Varying a helical minibinder against ribosomal protein uS10

The binder covered one face of a β-sheet, and the loop beside it, on the small ribosomal subunit protein uS10 from candidate-phyla bacteria. This surface has a hydrophobic middle of valine, leucine, proline and methionine, bordered by lysines and arginines. Every structure and outcome described here was computed rather than measured.

Target sequence: MTSKKLDYKIKLKSYDHALLDQASKEIVKVAKKSGANVSGPVPLPTRKTIYTVNRASNVDKKSREQFEIRIHKRMILVSKSTQQTMEALTRLDIAAGVEIEIKTYDN

Starting minibinder, 68 residues: DEELARQFRDFLRGLREIKKRVSPSIFRKLAEDNIEEFEEYKDREPSPRVKAIIERFIQKIIELAESQ

On the binder's first helix, Gln7, Phe8 and Phe11 gathered around the target's Pro45. On its second, Leu30 lay against the sheet while Asp33 and Glu37 paired with target lysines. Each variant was made from the best design so far, called the parent, which at first was the starting design.

The model estimated that K29E+N34T, both in the second helix, diminished binding. Binder Lys29 had rested on target Tyr105 and hydrogen-bonded to the Asp106 backbone, whereas the glutamate paired with target Lys103. Binder position 34 made only glancing contact either way. The binder shifted and its Gln7 and Phe8 left target Pro45, which may have cost more than the new salt bridge returned.

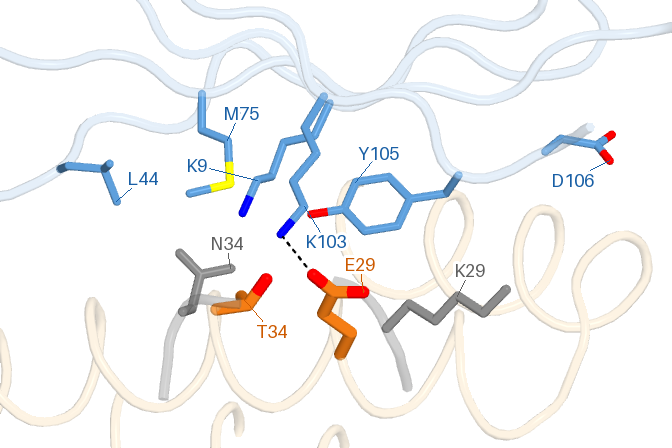
K29E+N34T near target Lys9, Lys103, Tyr105 and Asp106, with old side chains gray, new ones orange and target residues blue. These views use one predicted model apiece and draw its polar contacts as dashes; the text counts only contacts that most of the models share.

With L30F+E37V in place, predicted binding was far worse. In the parent, Leu30 had nestled against target Lys9, Met75 and Tyr105, and Glu37 had formed salt bridges with target Lys11 and Lys73. The variant could not be placed reliably, so the effects of added bulk and lost charge could not be separated.

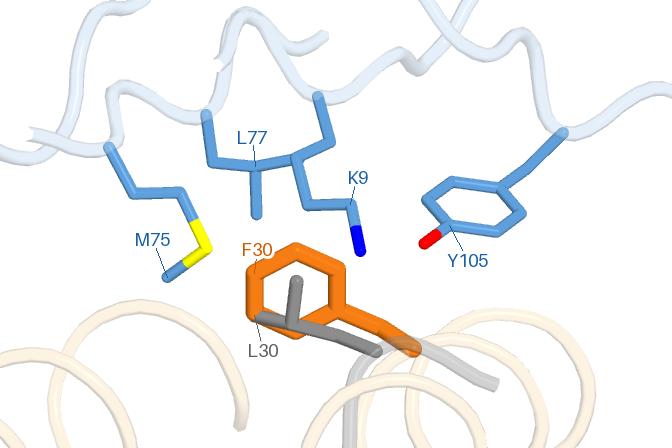
L30F beside target Lys9, Met75, Leu77 and Tyr105.

For F11W+I18F, computed affinity was far below the parent's. Binder Phe11 had covered target Val42, Leu44 and Pro45, and binder Ile18 had touched target Ser39. Larger side chains might have kept the first helix from seating, but there was no trustworthy structure to confirm this.

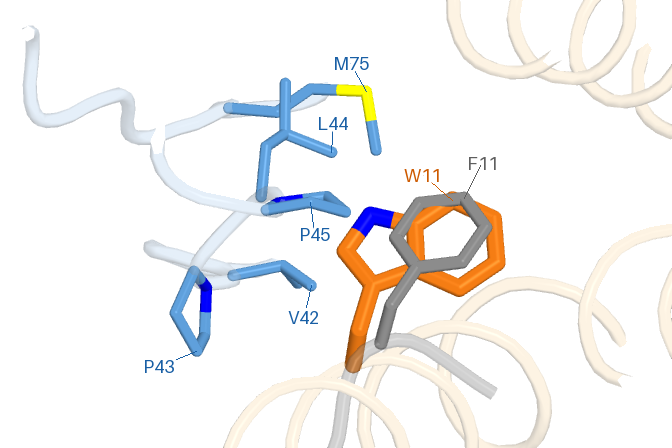
F11W beside target Val42, Leu44, Pro45 and Met75.

Introducing Q7F+F11M brought a steep decline in predicted binding and left the binder's position uncertain. Phenylalanine could not supply the hydrogen bond from binder Gln7 to the target's Thr46 backbone, and methionine replaced a flat ring over the target loop with a flexible chain. Either loss could have mattered.

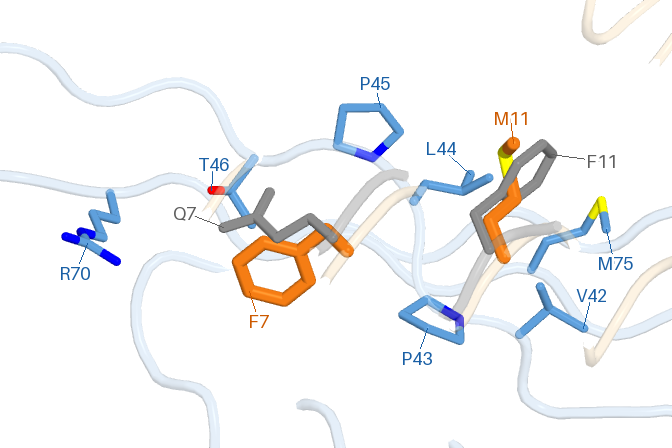
Q7F+F11M near target Val42, Pro45, Thr46 and Arg70.

By the model's estimate, K29W+D33V greatly weakened binding, and no dependable arrangement emerged. Binder Asp33 had bridged target Lys9 and Lys103 and hydrogen-bonded to Tyr105, none of which a valine side chain can do. This was a plausible cause, though a bulky ring also replaced binder Lys29.

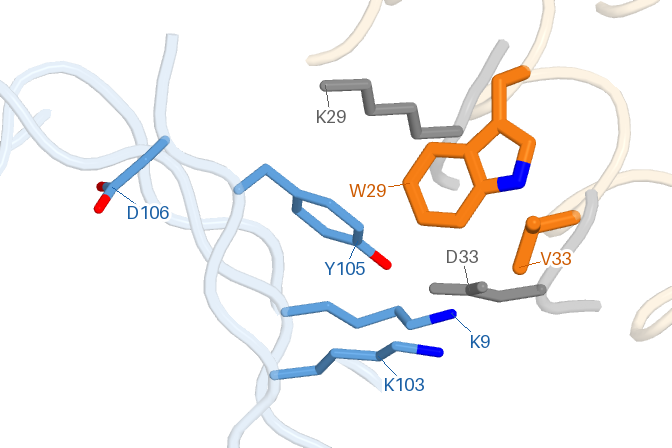
K29W+D33V beside target Lys9, Lys103, Tyr105 and Asp106.

Carrying K29L+L30F, the binder was expected to bind less well. Its Leu29 still touched target Tyr105 but lost the hydrogen bond to the Asp106 backbone. Its Phe30 kept the same neighbors as the leucine, and its Tyr41 gained a bond to the target's Thr46 backbone. The missing bond or an awkward fit of the ring may have outweighed that gain.

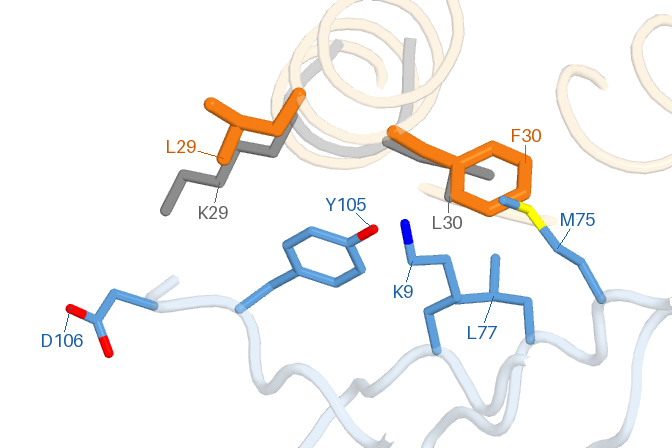
K29L+L30F beside target Lys9, Met75, Tyr105 and Asp106.

The Q7D+L30F variant's predicted affinity was much lower than the parent's, and its placement was unresolved. Aspartate is shorter than the binder's Gln7 and may have failed to reach target Pro45 and Thr46, although the accompanying phenylalanine was also a suspect.

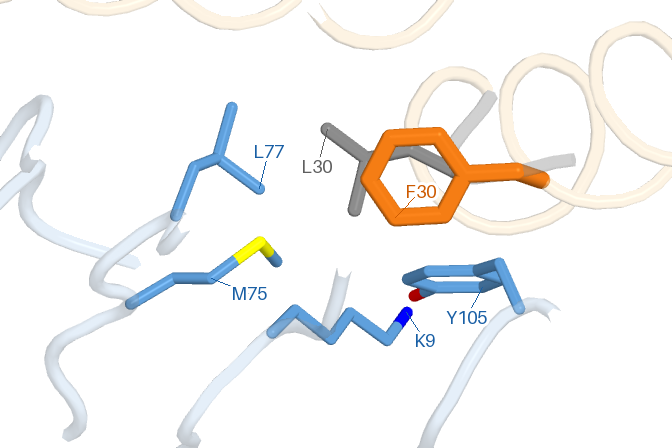
L30F with target Lys9, Met75, Leu77 and Tyr105.

Making R21L+I26Y produced a large drop in modelled binding. Leucine could not reproduce the hydrogen bond from binder Arg21 to the target's Val38 backbone, and tyrosine added bulk where binder Ile26 had met target Asp7 and Tyr105. Without a reliable complex, both explanations remained guesses.

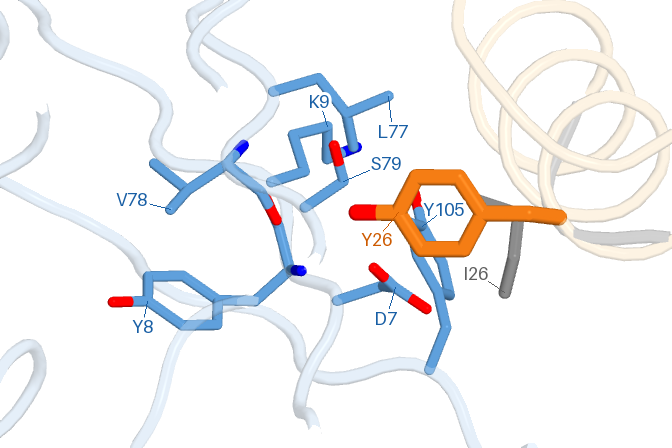
I26Y, with the variant laid onto the parent's pose, near target Asp7, Leu77 and Tyr105.

The model estimated that K29F+E37V sharply reduced binding, and it found no convincing placement. Both changes put hydrophobic side chains where the binder had made polar contacts, with the target's Asp106 backbone and with its Lys11 and Lys73. Those groups may have been left without partners.

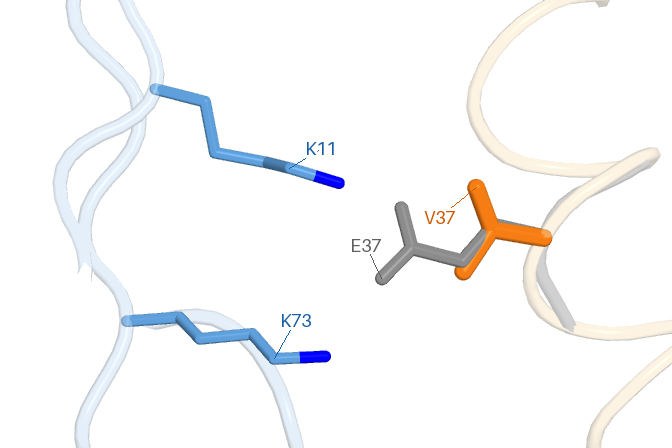
E37V, with the variant laid onto the parent's pose, beside target Lys11 and Lys73.

With G14S+I18F in the first helix, predicted binding was worse. Binder Ser14 pressed against target Val42, which the glycine had only grazed, and binder Phe18 met target Leu77 instead of Ser39. These reasonable-looking contacts did not explain the decline.

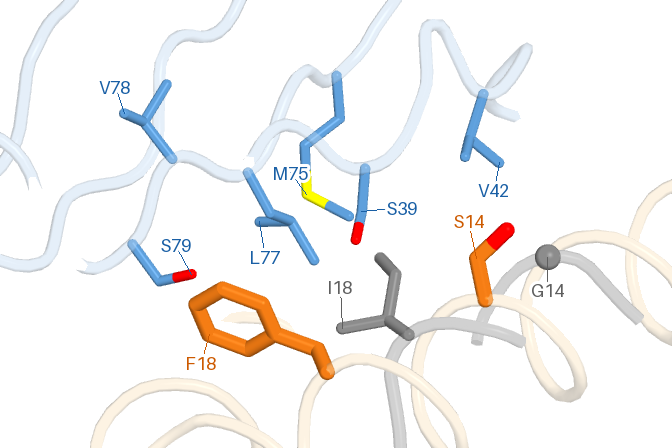
G14S+I18F near target Ser39, Val42 and Leu77.

For R21K+E37Y, computed affinity was about the same as the parent's, and the parent was kept. Binder Lys21 lost the arginine's bond to target Val38, while binder Tyr37 hydrogen-bonded to target Lys73 in place of the glutamate's salt bridges. Those bridges thus seemed replaceable, although new contacts from binder Phe11 to target Met75 and binder Lys29 to target Asn107 may have compensated.

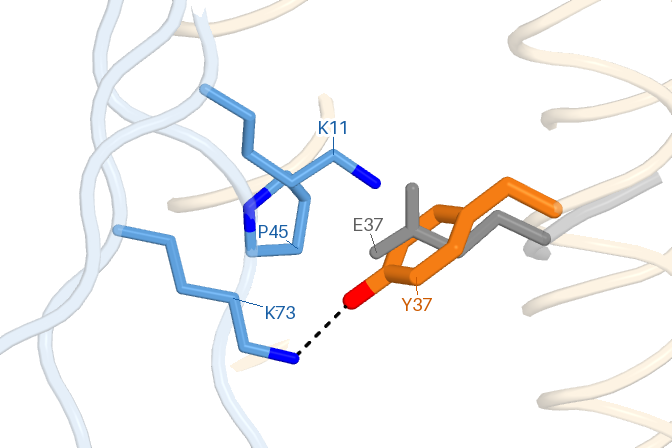
E37Y beside target Lys11, Pro45 and Lys73.

Introducing L30A+E37A caused a large fall in expected binding, with no settled position on the target. Alanine was probably too small to fill the space of binder Leu30 against the sheet, and it offered the target's lysines no polar partner in place of binder Glu37.

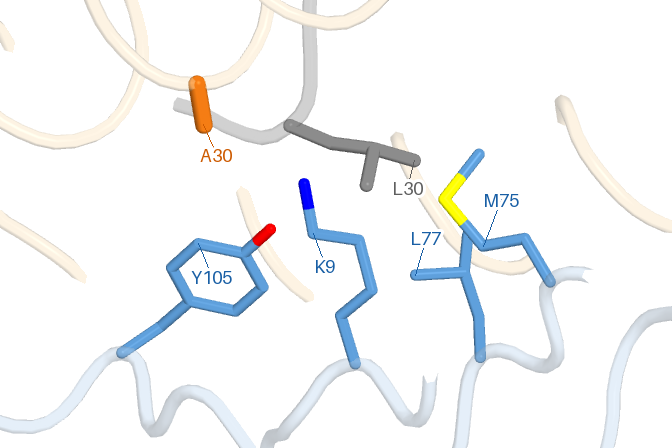
L30A beside target Lys9, Met75, Leu77 and Tyr105.

By the model's estimate, Q7E+F8R boosted binding, and this variant became the parent. Both new side chains still lay on target Pro45, and binder Glu7 formed a salt bridge with target Arg70 where the glutamine had bonded to Thr46. Nearby, binder Asp1 paired with target Lys48, binder Glu3 settled against target Arg70, and binder Leu4 reached target Pro45. An extra acid plausibly suited this basic edge, but neither change was tested alone.

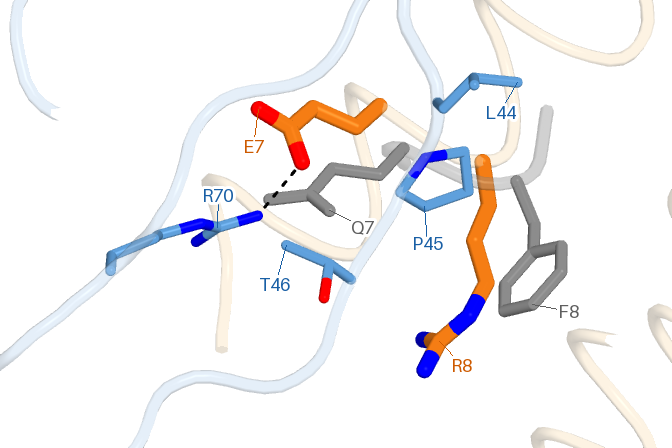
Q7E+F8R near target Leu44, Pro45, Thr46 and Arg70.

With E3W+V22I added, the binder was predicted to bind far worse. Its Trp3 lay on target Pro45, giving up the glutamate's salt bridge to Arg70. Binder Leu4 and Arg8 left that proline, and binder Asp1 lost target Lys48. Ile22, in a binder loop, made firmer contact with target Leu77, apparently too little to offset the disruption.

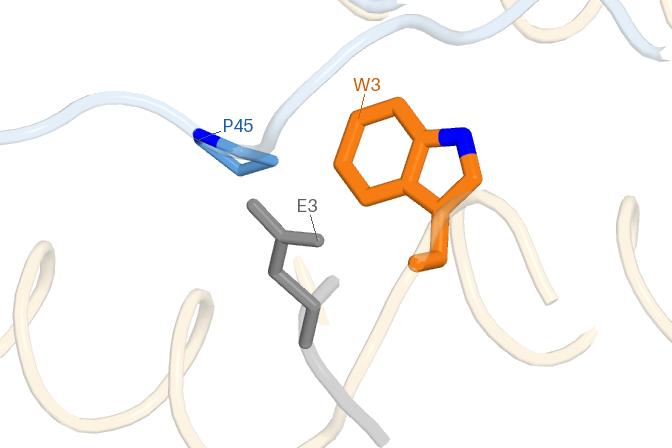
E3W beside target Pro45, with the old binder laid onto the new pose.

The I26L+K29R variant's computed affinity was higher than the parent's, so both changes were carried forward. Binder Leu26 kept target Asp7 and Tyr105 and exchanged Asn107 for the hydrophobic Leu77, while binder Arg29 preserved the lysine's packing and hydrogen bond. Elsewhere, binder Asp1 gained target Arg70 and binder Glu7 bonded to the target's Thr46 backbone, though binder Ile18 and Tyr41 lost some packing. Together, these conservative changes may have seated the helices better.

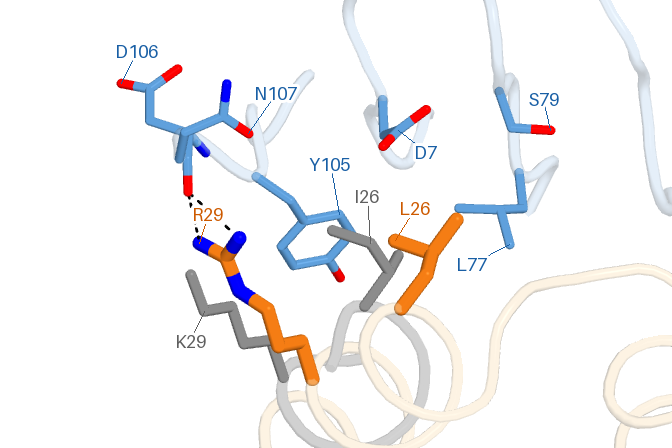
I26L+K29R near target Asp7, Leu77, Tyr105, Asp106 and Asn107.

Making F11T+L30F led to a decline in predicted binding. Binder Thr11 hydrogen-bonded to the target's Pro43 backbone but surrendered the ring's packing on Val42, Leu44, Pro45 and Met75. Binder Phe30 added target Leu77 and Tyr105 to its neighbors, which seemingly could not make up for uncovering the hydrophobic middle.

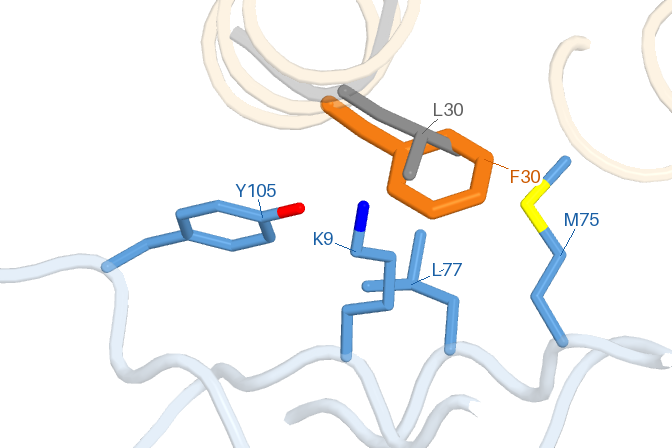
L30F near target Lys9, Met75, Leu77 and Tyr105.

The model estimated that R9E+L30F greatly diminished binding. Binder position 9 had no lasting target contact before or after. Binder Phe30 gained target Leu77 while binder Phe11 lost target Met75, suggesting that one ring disturbed the other. An indirect effect of the charge reversal was also possible, and the contacts did not explain the size of the drop.

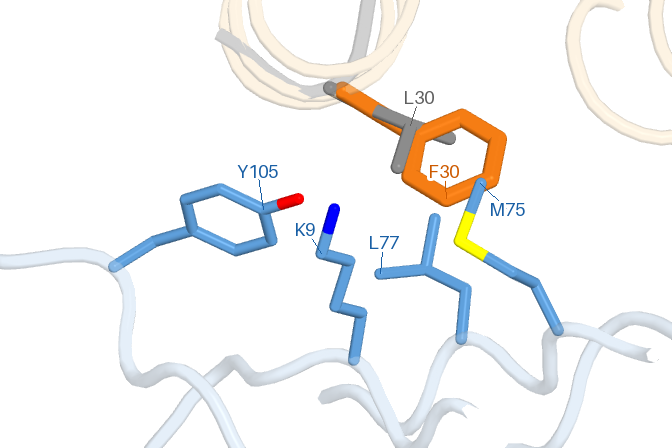
L30F alongside target Lys9, Met75, Leu77 and Tyr105.

With D10A+I18V in place, expected binding was far worse. Binder Ala10 scarcely reached target Pro43, where the aspartate had rested, while binder Val18 kept target Ser39. Binder Asp1 lost its salt bridges to target Lys48 and Arg70, so the smaller side chains may have let the start of the helix move.

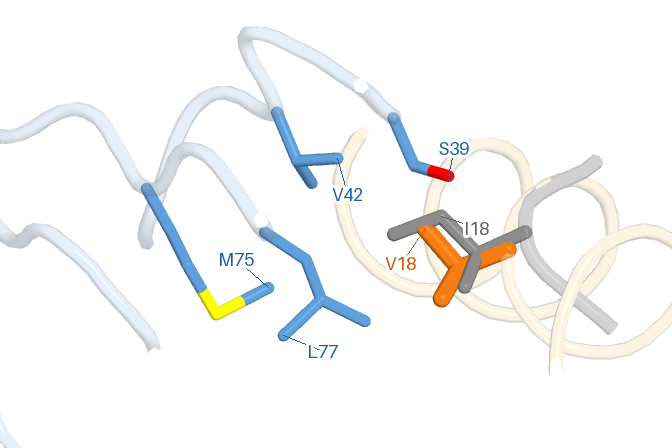
I18V near target Ser39, Val42, Met75 and Leu77.

For D10A+L30F, modelled affinity was lower than the parent's. Binder Ala10 again only brushed target Pro43, and binder Phe30 again reached target Leu77 as binder Phe11 lost target Met75. The recurrence hinted that the larger ring gained contact at a neighbor's expense.

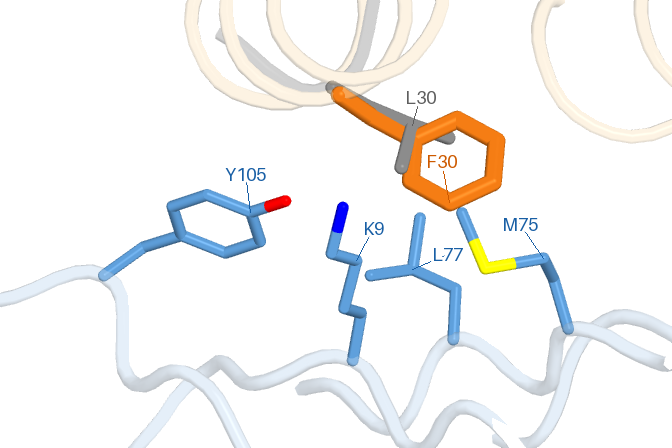
L30F among target Lys9, Met75, Leu77 and Tyr105.

The best design overall carried Q7E+F8R+I26L+K29R. It was predicted to bind far better than the starting design, with moderate confidence in the modelled interface.

Its sequence: DEELARERRDFLRGLREIKKRVSPSLFRRLAEDNIEEFEEYKDREPSPRVKAIIERFIQKIIELAESQ

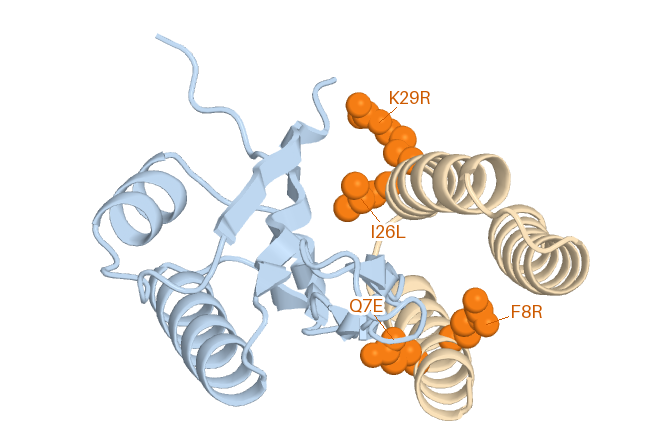
The whole final complex, with the target pale blue, the binder pale orange and the side chains changed by Q7E+F8R+I26L+K29R as orange spheres.

The predictions favored a closely fitted hydrophobic center. Binder Phe11 covered target Val42, Leu44, Pro45 and Met75, and binder Leu26 and Leu30 lay on the sheet. Binder Leu4, Glu7, Arg8, Phe38 and Phe57 also surrounded target Pro45, while binder Asp10 rested on target Pro43.

Around that center, they favored acids facing the target's basic rim: binder Asp1 and Glu3 toward the target's Lys48 and Arg70 patch, and binder Asp33 between target Lys9 and Lys103. Binder Glu7 ended up hydrogen-bonded to target Thr46. Binder position 37 appeared to want a polar partner for target Lys73, either glutamate or tyrosine, and position 29 a long, positive side chain that could lie on target Tyr105 and bond to the Asp106 backbone.

Because the changes came in pairs, these preferences remained inferences. Within that limit, the predictions argued against replacing binder Phe11, trimming its Asp10 or Leu30 to alanine, putting hydrophobic residues in place of its charged contacts, or fitting aromatic rings at its positions 18, 26 and 30.